# Mutating a Nanobody Against a DUF1508 Protein

The target was a DUF1508 domain-containing protein from Streptomycetaceae.

Target sequence: MTKGTGVSGTRCLVDMGADGRYGWRLVAQNGRVVARSGGCYEDHAGCRAAFAALCAGHATLAGGVQHTAGGNGWVWLLRDADGRTAALSGRSYERHSTCRTAYARFRALIAEEGPRWASTALR

Starting nanobody, numbered sequentially along its chain: QVQLQESGGGLVQAGGSLKLSCTASGLTLDTYLIGWFRQIARKKREFVASILGELDIANYLDSVKGRFIISRDDAKNTLYLQMNSLKPEDTAVYYCAARGGFGPDLRLGSPKYWGQGTQVTVSS

Backbone model:
Amino acid sequence: MTKGTGVSGTRCLVDMGADGRYGWRLVAQNGRVVARSGGCYEDHAGCRAAFAALCAGHATLAGGVQHTAGGNGWVWLLRDADGRTAALSGRSYERHSTCRTAYARFRALIAEEGPRWASTALR
Amino acid sequence: QVQLQESGGGLVQAGGSLKLSCTASGLTLDTYLIGWFRQIARKKREFVASILGELDIANYLDSVKGRFIISRDDAKNTLYLQMNSLKPEDTAVYYCAARGGFGPDLRLGSPKYWGQGTQVTVSS
Repeated sequence: MTKGTGVSGTRCLVDMGADGRYGWRLVAQNGRVVARSGGCYEDHAGCRAAFAALCAGHATLAGGVQHTAGGNGWVWLLRDADGRTAALSGRSYERHSTCRTAYARFRALIAEEGPRWASTALR
Repeated sequence: QVQLQESGGGLVQAGGSLKLSCTASGLTLDTYLIGWFRQIARKKREFVASILGELDIANYLDSVKGRFIISRDDAKNTLYLQMNSLKPEDTAVYYCAARGGFGPDLRLGSPKYWGQGTQVTVSS
């Protein structure tokens, strides 16, 4: 369990998908998906390593909000220096302002908890 | 058992438009990450665009952003790529591809399923 100052309750879960590859979800104590991996990985260890790398290098990532393809919602994404999606919102949002607030809260959360999560995920 | 079938390729003049289709069987677009790659002659296959059905999120190669539009029709289980303002550099074999859905980036986790490709040729 990857907790902040003893109480965040937010943890990284690694899941196997339908084609046998792995992705991660960052899940709040109440079960809400806060963020998810931008791609998939060949094994569990690789997926956890990708999450640890995100936590260690989060400050270098560029992010923002964008429309869904259908135009009826908003999501946030974080991109690395190569333009690849490192992480994105766990859900779509009906309003731009709500999505931007969720994005800001995620950046604050990973800045606070990231070092601990990076250390724990590699174990 | 999963099959992806592309259509809509052809010859077009620079500045023109084409719309590619990819009809899928054996999977649903809702739960898969599906998209387009292309292979320009003498180069490696490169990512073009993808759409993650679960969150309805599209991702594009920077050089096609604003010119190409990926979309889907879930009732027909068909993916589309509307290609506008075509350039000779867009000449390639275009492939439909899919994998299990974690995130919108097909470059992060290679596709498991591929179509046979459709040729797009843009004359100057």

All structures and outcomes described here were computed, and none was measured in the laboratory.

## CDR3 near target Cys40

The first step, Leu108Val in the nanobody's CDR3, raised computed binding. Like leucine, valine lay against target Gly39 and Arg84 and formed a main-chain hydrogen bond with target Cys40, but it also reached target Tyr41. Binder Arg99 and Asp105 gained contacts too, suggesting that the shorter, β-branched side chain let the loop settle more closely. This variant became the reference, the design on which further mutations were made and judged.

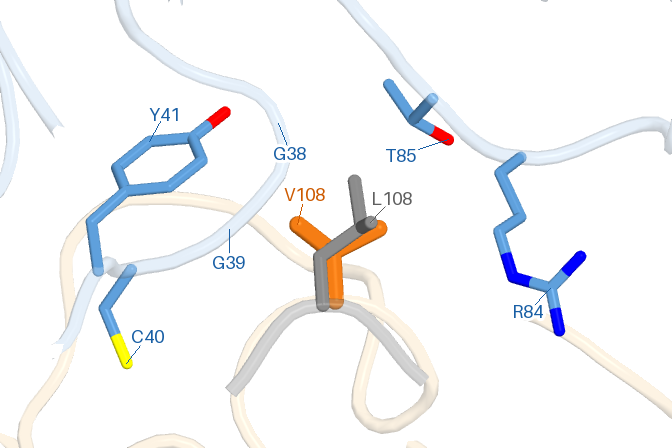
Leu108Val, with the old side chain in gray, the new one in orange and target residues, including Gly39, Cys40, Tyr41 and Arg84, in blue. In every panel, a dashed line is a polar contact in that particular model; only those that persist from model to model count as bonds in the text.

Gly103Phe gave a far poorer predicted binder. Glycine had only grazed target Ser37, Gly38, Gly39 and Leu88, and the variant could not be placed reliably on the target. Light contact need not mean spare room: the loop may have depended on glycine's small size or backbone flexibility.

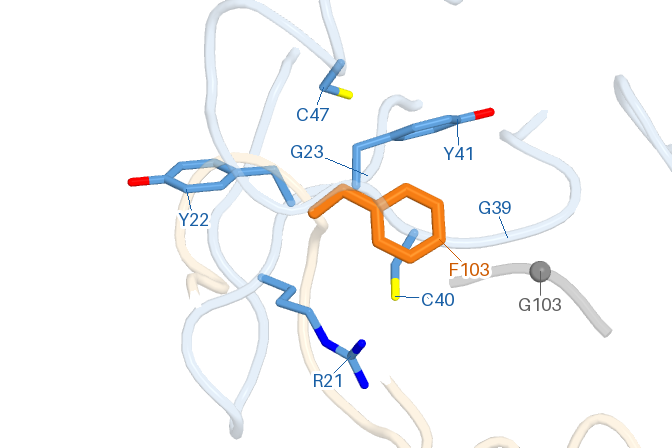
Gly103Phe laid onto the reference pose, with target Arg21, Tyr22, Gly23, Gly39 and Cys40.

With Phe102Tyr/Gly103Arg, computed binding fell steeply. Binder Phe102 had rested against target Asp15, Gly17, Tyr22, Gly23 and Cys40, and no dependable pose remained. Another bulky residue at position 103 was a plausible cause, although the added hydroxyl at 102 could not be excluded.

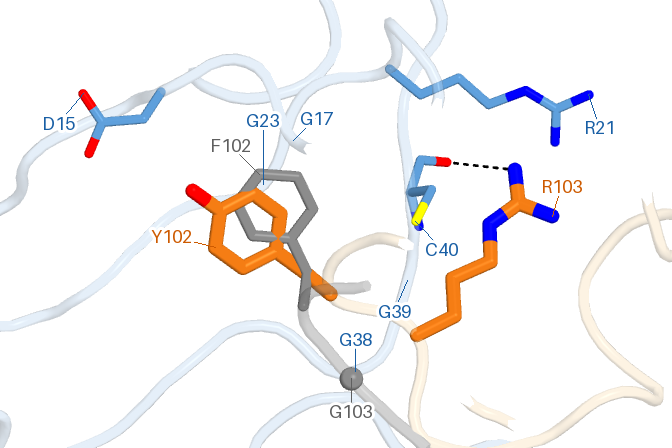
Phe102Tyr/Gly103Arg among target Asp15, Gly17, Gly23, Gly38 and Cys40.

## CDR2 and the flanks of CDR3

Leu52Tyr/Pro111Ala was expected to help, and it became the reference. In CDR2, Leu52 had merely brushed target Arg36, whereas the larger tyrosine packed against target Leu88. In CDR3, Pro111 had lightly touched target Arg21, and alanine made no lasting contact. Binder Leu55 and Arg99 lost some packing. Either the new aromatic contact or release of proline's backbone constraint could have supplied the gain.

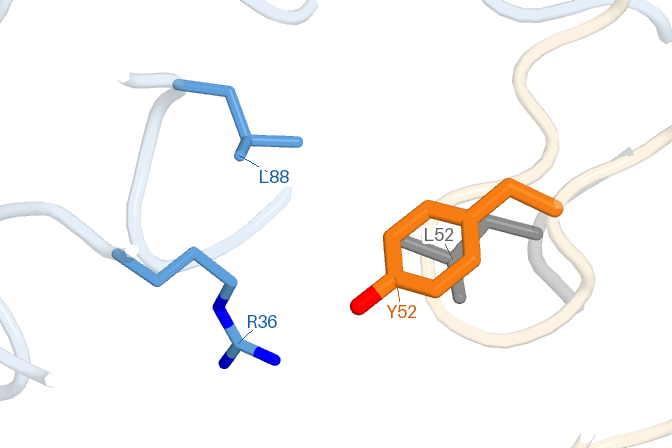
Leu52Tyr with target Arg36 and Leu88.

Computed binding went down with Gly101Glu/Ser110Trp. Where glycine had made only glancing contacts, glutamate met target Gly17 and hydrogen-bonded to the backbone of target Ala18, but it also brought a negative charge close to target Asp19. Tryptophan simply kept serine's main-chain bond to target Arg21. Repulsion may have outweighed the new contacts, though the mutations were not tested separately.

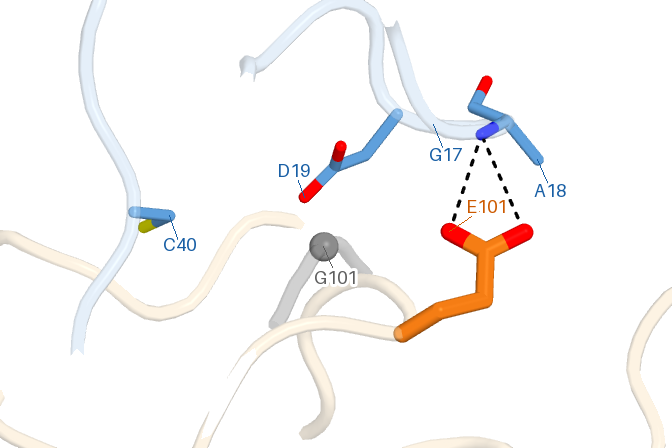
Gly101Glu beside target Gly17, Ala18, Asp19 and Cys40.

Asp105Glu/Ser110Glu left computed binding about level and was not kept. Glu105 preserved aspartate's hydrogen bonds to target Thr85 and reached a salt bridge with target Arg79. Glu110 formed a salt bridge with target Arg21 in place of serine's main-chain bond. However, binder Gly100 lost its bond to target Asp19, and binder Pro104 left target Leu88, losses that may have cancelled the favorable charge pairing.

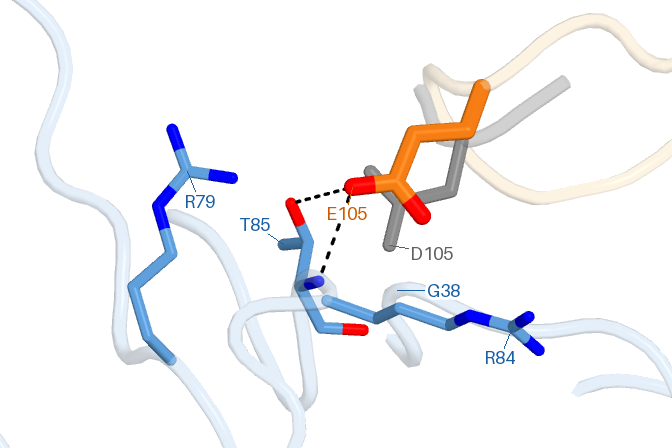
Asp105Glu with target Gly38, Arg79, Arg84 and Thr85.

The next step, Tyr52Leu/Gly101Phe, was expected to hurt greatly. Leucine retained only a trace of tyrosine's contact with target Leu88. Phenylalanine made just a faint contact with target Arg36, rather than staying by target Gly17, Ala18 and Asp19 as glycine had. Together with the glutamate variant, this suggested that position 101 accommodated large side chains poorly.

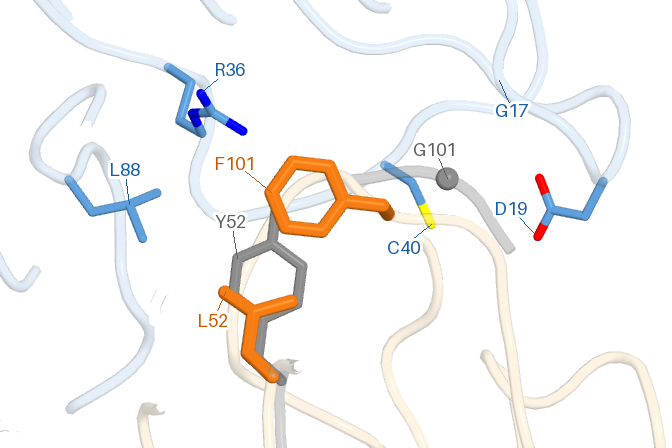
Tyr52Leu/Gly101Phe with target Gly17, Asp19, Arg36, Cys40 and Leu88.

## CDR2 at target Arg36

Glu54Met made little difference to computed binding, so the reference stood. Glutamate's salt bridge with target Arg36 gave way to methionine packing against the same residue, while binder Gly100 and Pro104 again lost their respective contacts with target Asp19 and Leu88. Arginine offers a hydrocarbon stem as well as a charge, which may explain why either partner served.

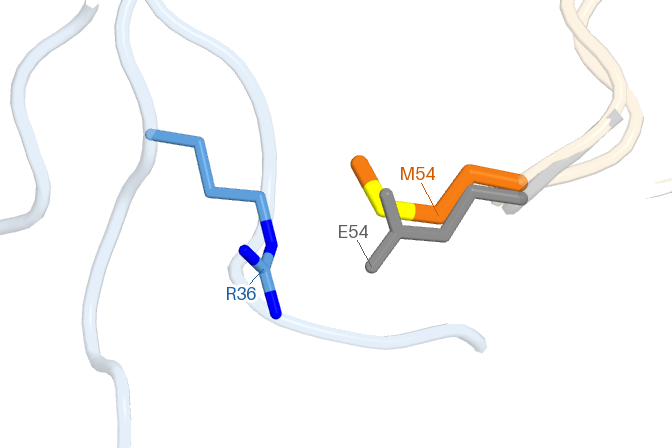
Glu54Met beside target Arg36.

Tyr52Glu/Asn59Tyr produced a much poorer predicted binder. Position 52 traded packing against target Leu88 for a salt bridge with target Arg36, and Tyr59 lay against target Leu77 and Arg79, where asparagine had scarcely reached the latter. Elsewhere, binder Leu55 shifted from target Leu88 to Arg36, binder Asp56 lost target Thr68, and binder Asp105 gained target Gly38. Uncovering the hydrophobic Leu88 of the target may have been costly, but these mixed changes did not clearly explain so large a drop.

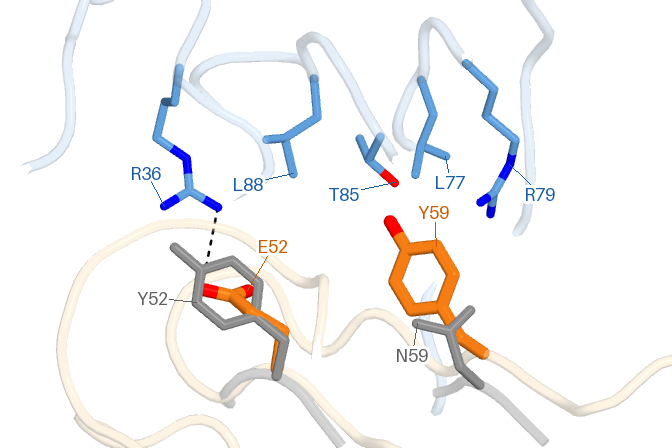
Tyr52Glu/Asn59Tyr with target Arg36, Leu77, Arg79, Thr85 and Leu88.

Tyr52Leu/Glu54Met gave a better predicted binder, which became the reference. Methionine again replaced the salt bridge to target Arg36 with packing, while Leu52 only skimmed target Leu88, which binder Pro104 also left. In CDR3, Phe102 gained contacts with target Arg21 and Cys40. Because Glu54Met alone had been neutral, restoring leucine appeared useful alongside methionine, perhaps by letting CDR3 seat differently. The result also pointed to Gly101Phe as the likelier liability in the earlier pairing with Tyr52Leu.

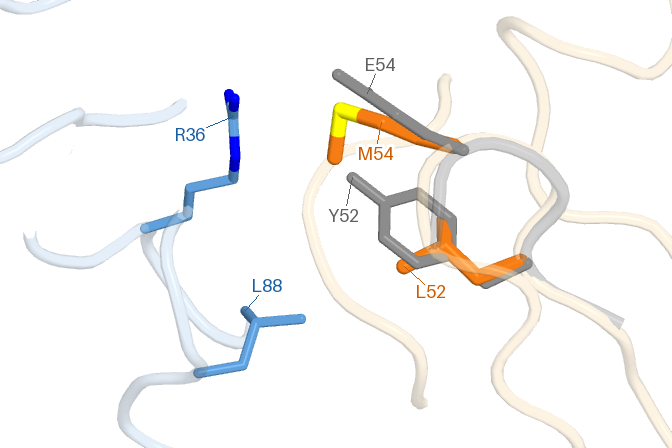
Tyr52Leu/Glu54Met with target Arg36 and Leu88.

## CDR3 and CDR1 around target Asp19

Computed binding dropped sharply with Gly100Arg/Asp105Thr. The backbone of Gly100 had bonded to target Asp19, and Asp105 had bonded to both the backbone and side chain of target Thr85. The variant had no trustworthy pose. Arginine may have crowded the loop, or threonine may have been unable to replace the carboxylate.

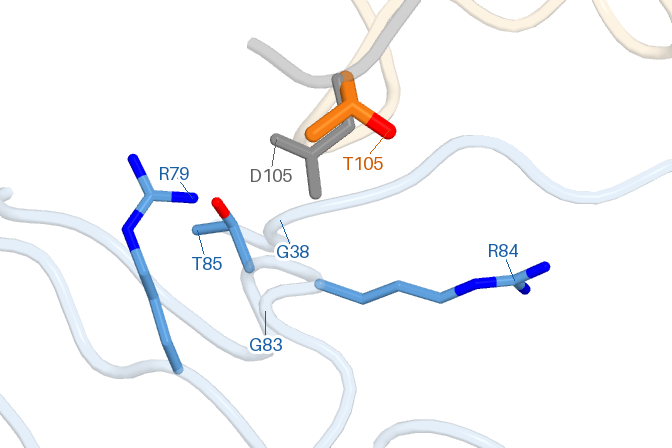
Asp105Thr laid onto the reference pose, with target Gly38, Arg79, Arg84 and Thr85.

Tyr32Asn/Tyr113Leu was expected to hurt severely. Tyr32 in CDR1 had leaned on target Ala18, while Tyr113 in CDR3 had hardly touched target Asp19. Such modest contacts did not account for the variant's lack of a reliable pose, and one or both rings may also have supported the nanobody's own loops.

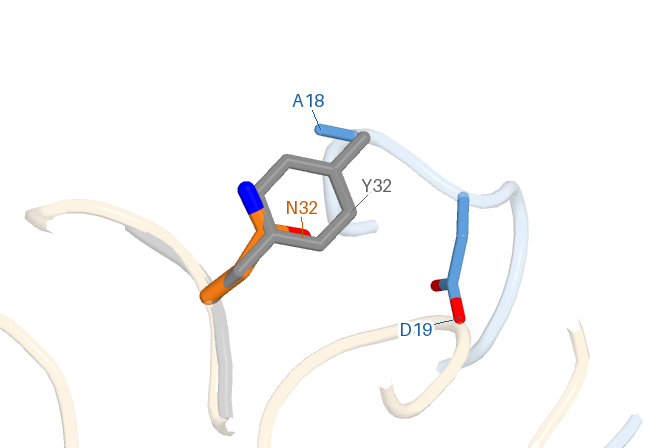
Tyr32Asn laid onto the reference pose, beside target Ala18 and Asp19.

Arg99Asn/Phe102Thr yielded a far poorer predicted binder. Arg99 had packed against target Cys40, and Phe102 had covered target Asp15 to Gly17, Arg21 to Gly23, and Cys40. With smaller polar residues at both positions, the nanobody's placement became uncertain. Glycines leave a strand's surface open to a flat ring, so losing phenylalanine plausibly mattered, but so might losing arginine.

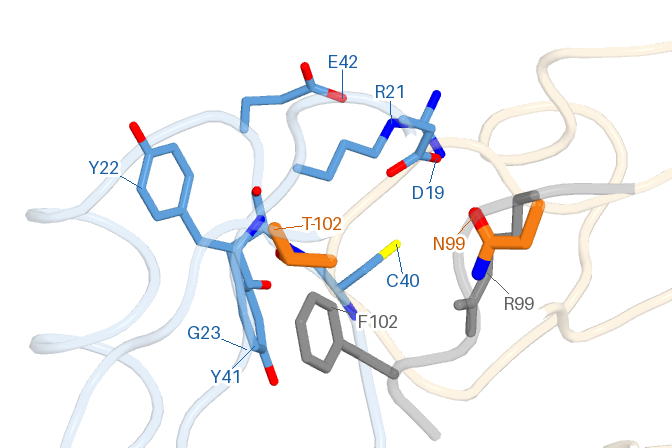
Arg99Asn/Phe102Thr laid onto the reference pose, with target Arg21, Tyr22, Gly23 and Cys40.

Leu52Asp/Phe102Pro lowered computed binding. Aspartate lost leucine's faint contact with target Leu88. Proline still met target Tyr22, Gly23 and Cys40 but gave up the rest of phenylalanine's patch, and binder Lys112 lost its bond to target Asp19. New contacts from binder Ile51, Gly101 and Pro104 apparently did not compensate. Reduced coverage at 102 was a reasonable explanation, although the charge at 52 may have contributed.

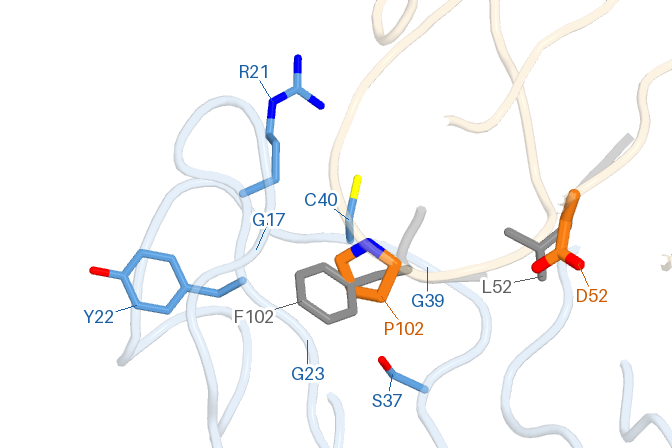
Leu52Asp/Phe102Pro with target Gly17, Arg21, Tyr22, Gly23 and Cys40.

Arg99Trp sent computed binding far down. Arginine had lain against target Cys40 despite sitting near the like charge of target Arg21, yet exchanging it for a neutral ring system left no credible pose. This single mutation suggested that a long, flexible side chain suited the site, and showed that an apparent charge conflict was not necessarily worth removing.

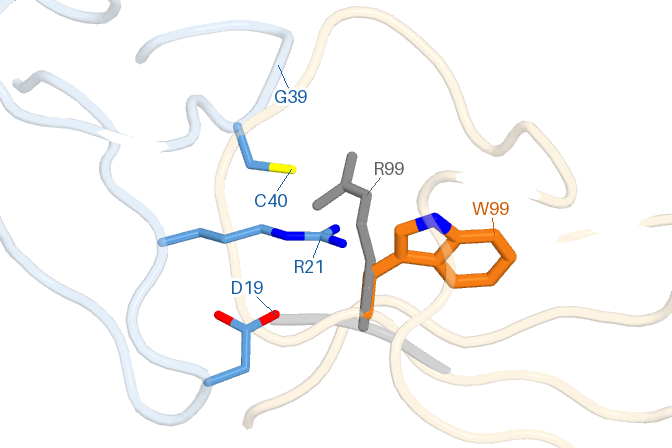
Arg99Trp laid onto the reference pose, with target Asp19, Arg21, Gly39 and Cys40.

## The contacts at target Ala69 and Thr85

Asp56Met/Pro104Tyr was expected to hurt badly. Asp56 had packed against target Thr68 and Ala69 and hydrogen-bonded to the backbone of target Ala69 and Gly70, while Pro104 had fitted against target Gly38 and Thr85. The variant could not be positioned with confidence. Methionine lacks aspartate's hydrogen-bonding carboxylate and tyrosine lacks proline's compact rigidity, so either could have been responsible.

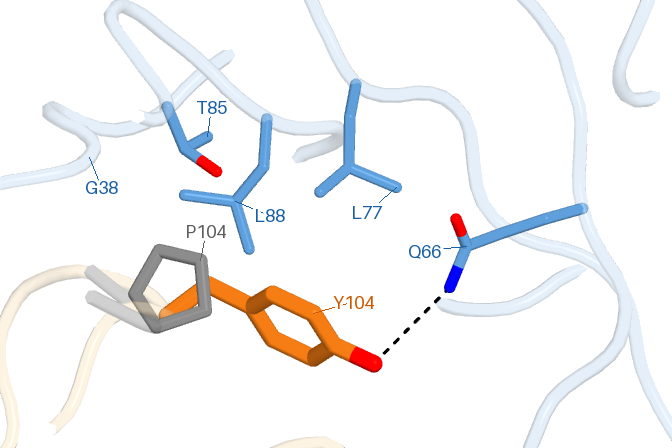
Pro104Tyr with target Gly38, Gln66, Leu77, Thr85 and Leu88.

Ile51Thr/Asp56Gly made a much poorer predicted binder. Threonine lost isoleucine's slight contact with target Ala69. Glycine kept the main-chain bond to that residue, but aspartate's packing and its other bonds to target Ala69 and Gly70 disappeared. Binder Pro104 regained target Leu88, while binder Phe102 lost target Arg21. The missing aspartate side chain seemed the likelier cause, though it was not isolated.

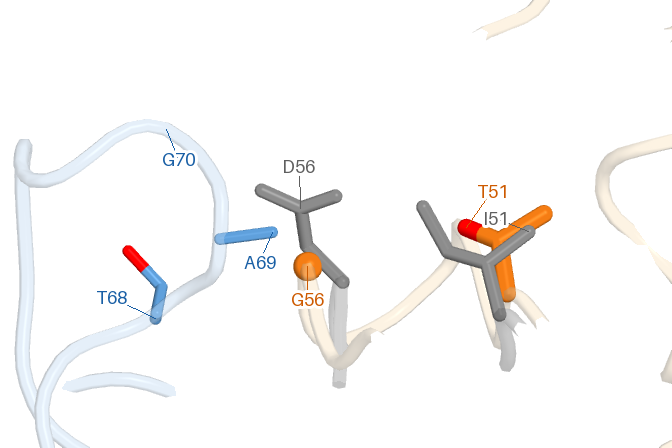
Ile51Thr/Asp56Gly beside target Thr68, Ala69 and Gly70.

## The whole interface

The best design carried Glu54Met/Leu108Val/Pro111Ala, with position 52 back at leucine. It was a far better predicted binder than the starting nanobody, and its interface was modelled with confidence.

Final sequence: QVQLQESGGGLVQAGGSLKLSCTASGLTLDTYLIGWFRQIARKKREFVASILGMLDIANYLDSVKGRFIISRDDAKNTLYLQMNSLKPEDTAVYYCAARGGFGPDLRVGSAKYWGQGTQVTVSS

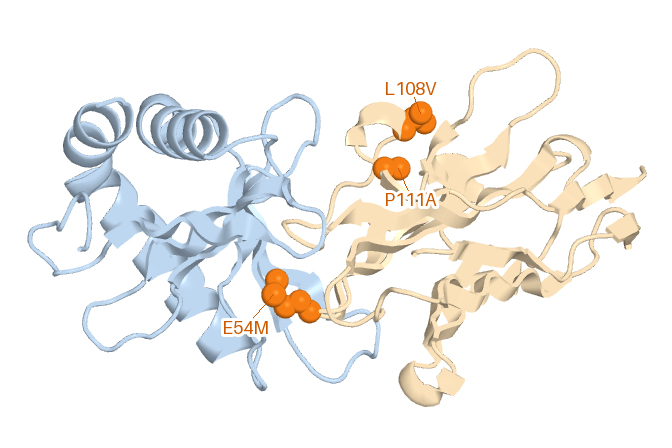
The final complex, with the target in pale blue, the binder in pale orange and the side chains of Glu54Met/Leu108Val/Pro111Ala as orange spheres.

The predictions favored a binder that kept its CDR3 core: phenylalanine at 102 over target Gly17 and Gly23, arginine at 99 against target Cys40, compact proline at 104, and an acidic residue at 105 bonding to target Thr85. In CDR2, they favored aspartate at 56 against the target's Ala69 loop, flanked by hydrophobic Leu55 on target Leu88 and Arg91 and Ile57 on target Val75. Binder Tyr32, Ser110 and Lys112 added contacts at target Ala18, Arg21 and Asp19, respectively. Many of these preferences were inferred from contacts or paired mutations.

The predicted gains came from modest changes around that core. Valine at 108 helped on its own, although it was not among the final model's main contacts. Alanine at 111 arrived in a favorable pair, and methionine at 54 was favored together with leucine at 52.

The predictions argued against large side chains at binder glycines 100, 101 and 103, most directly at 103. They also disfavored tryptophan at 99 and variants that put an acid at 52, replaced Asp56 or Phe102, or removed Tyr32 and Tyr113 together. No variant that added a salt bridge raised computed binding, so this target appeared to reward close fit and hydrogen bonds to its backbone more than extra charge pairing.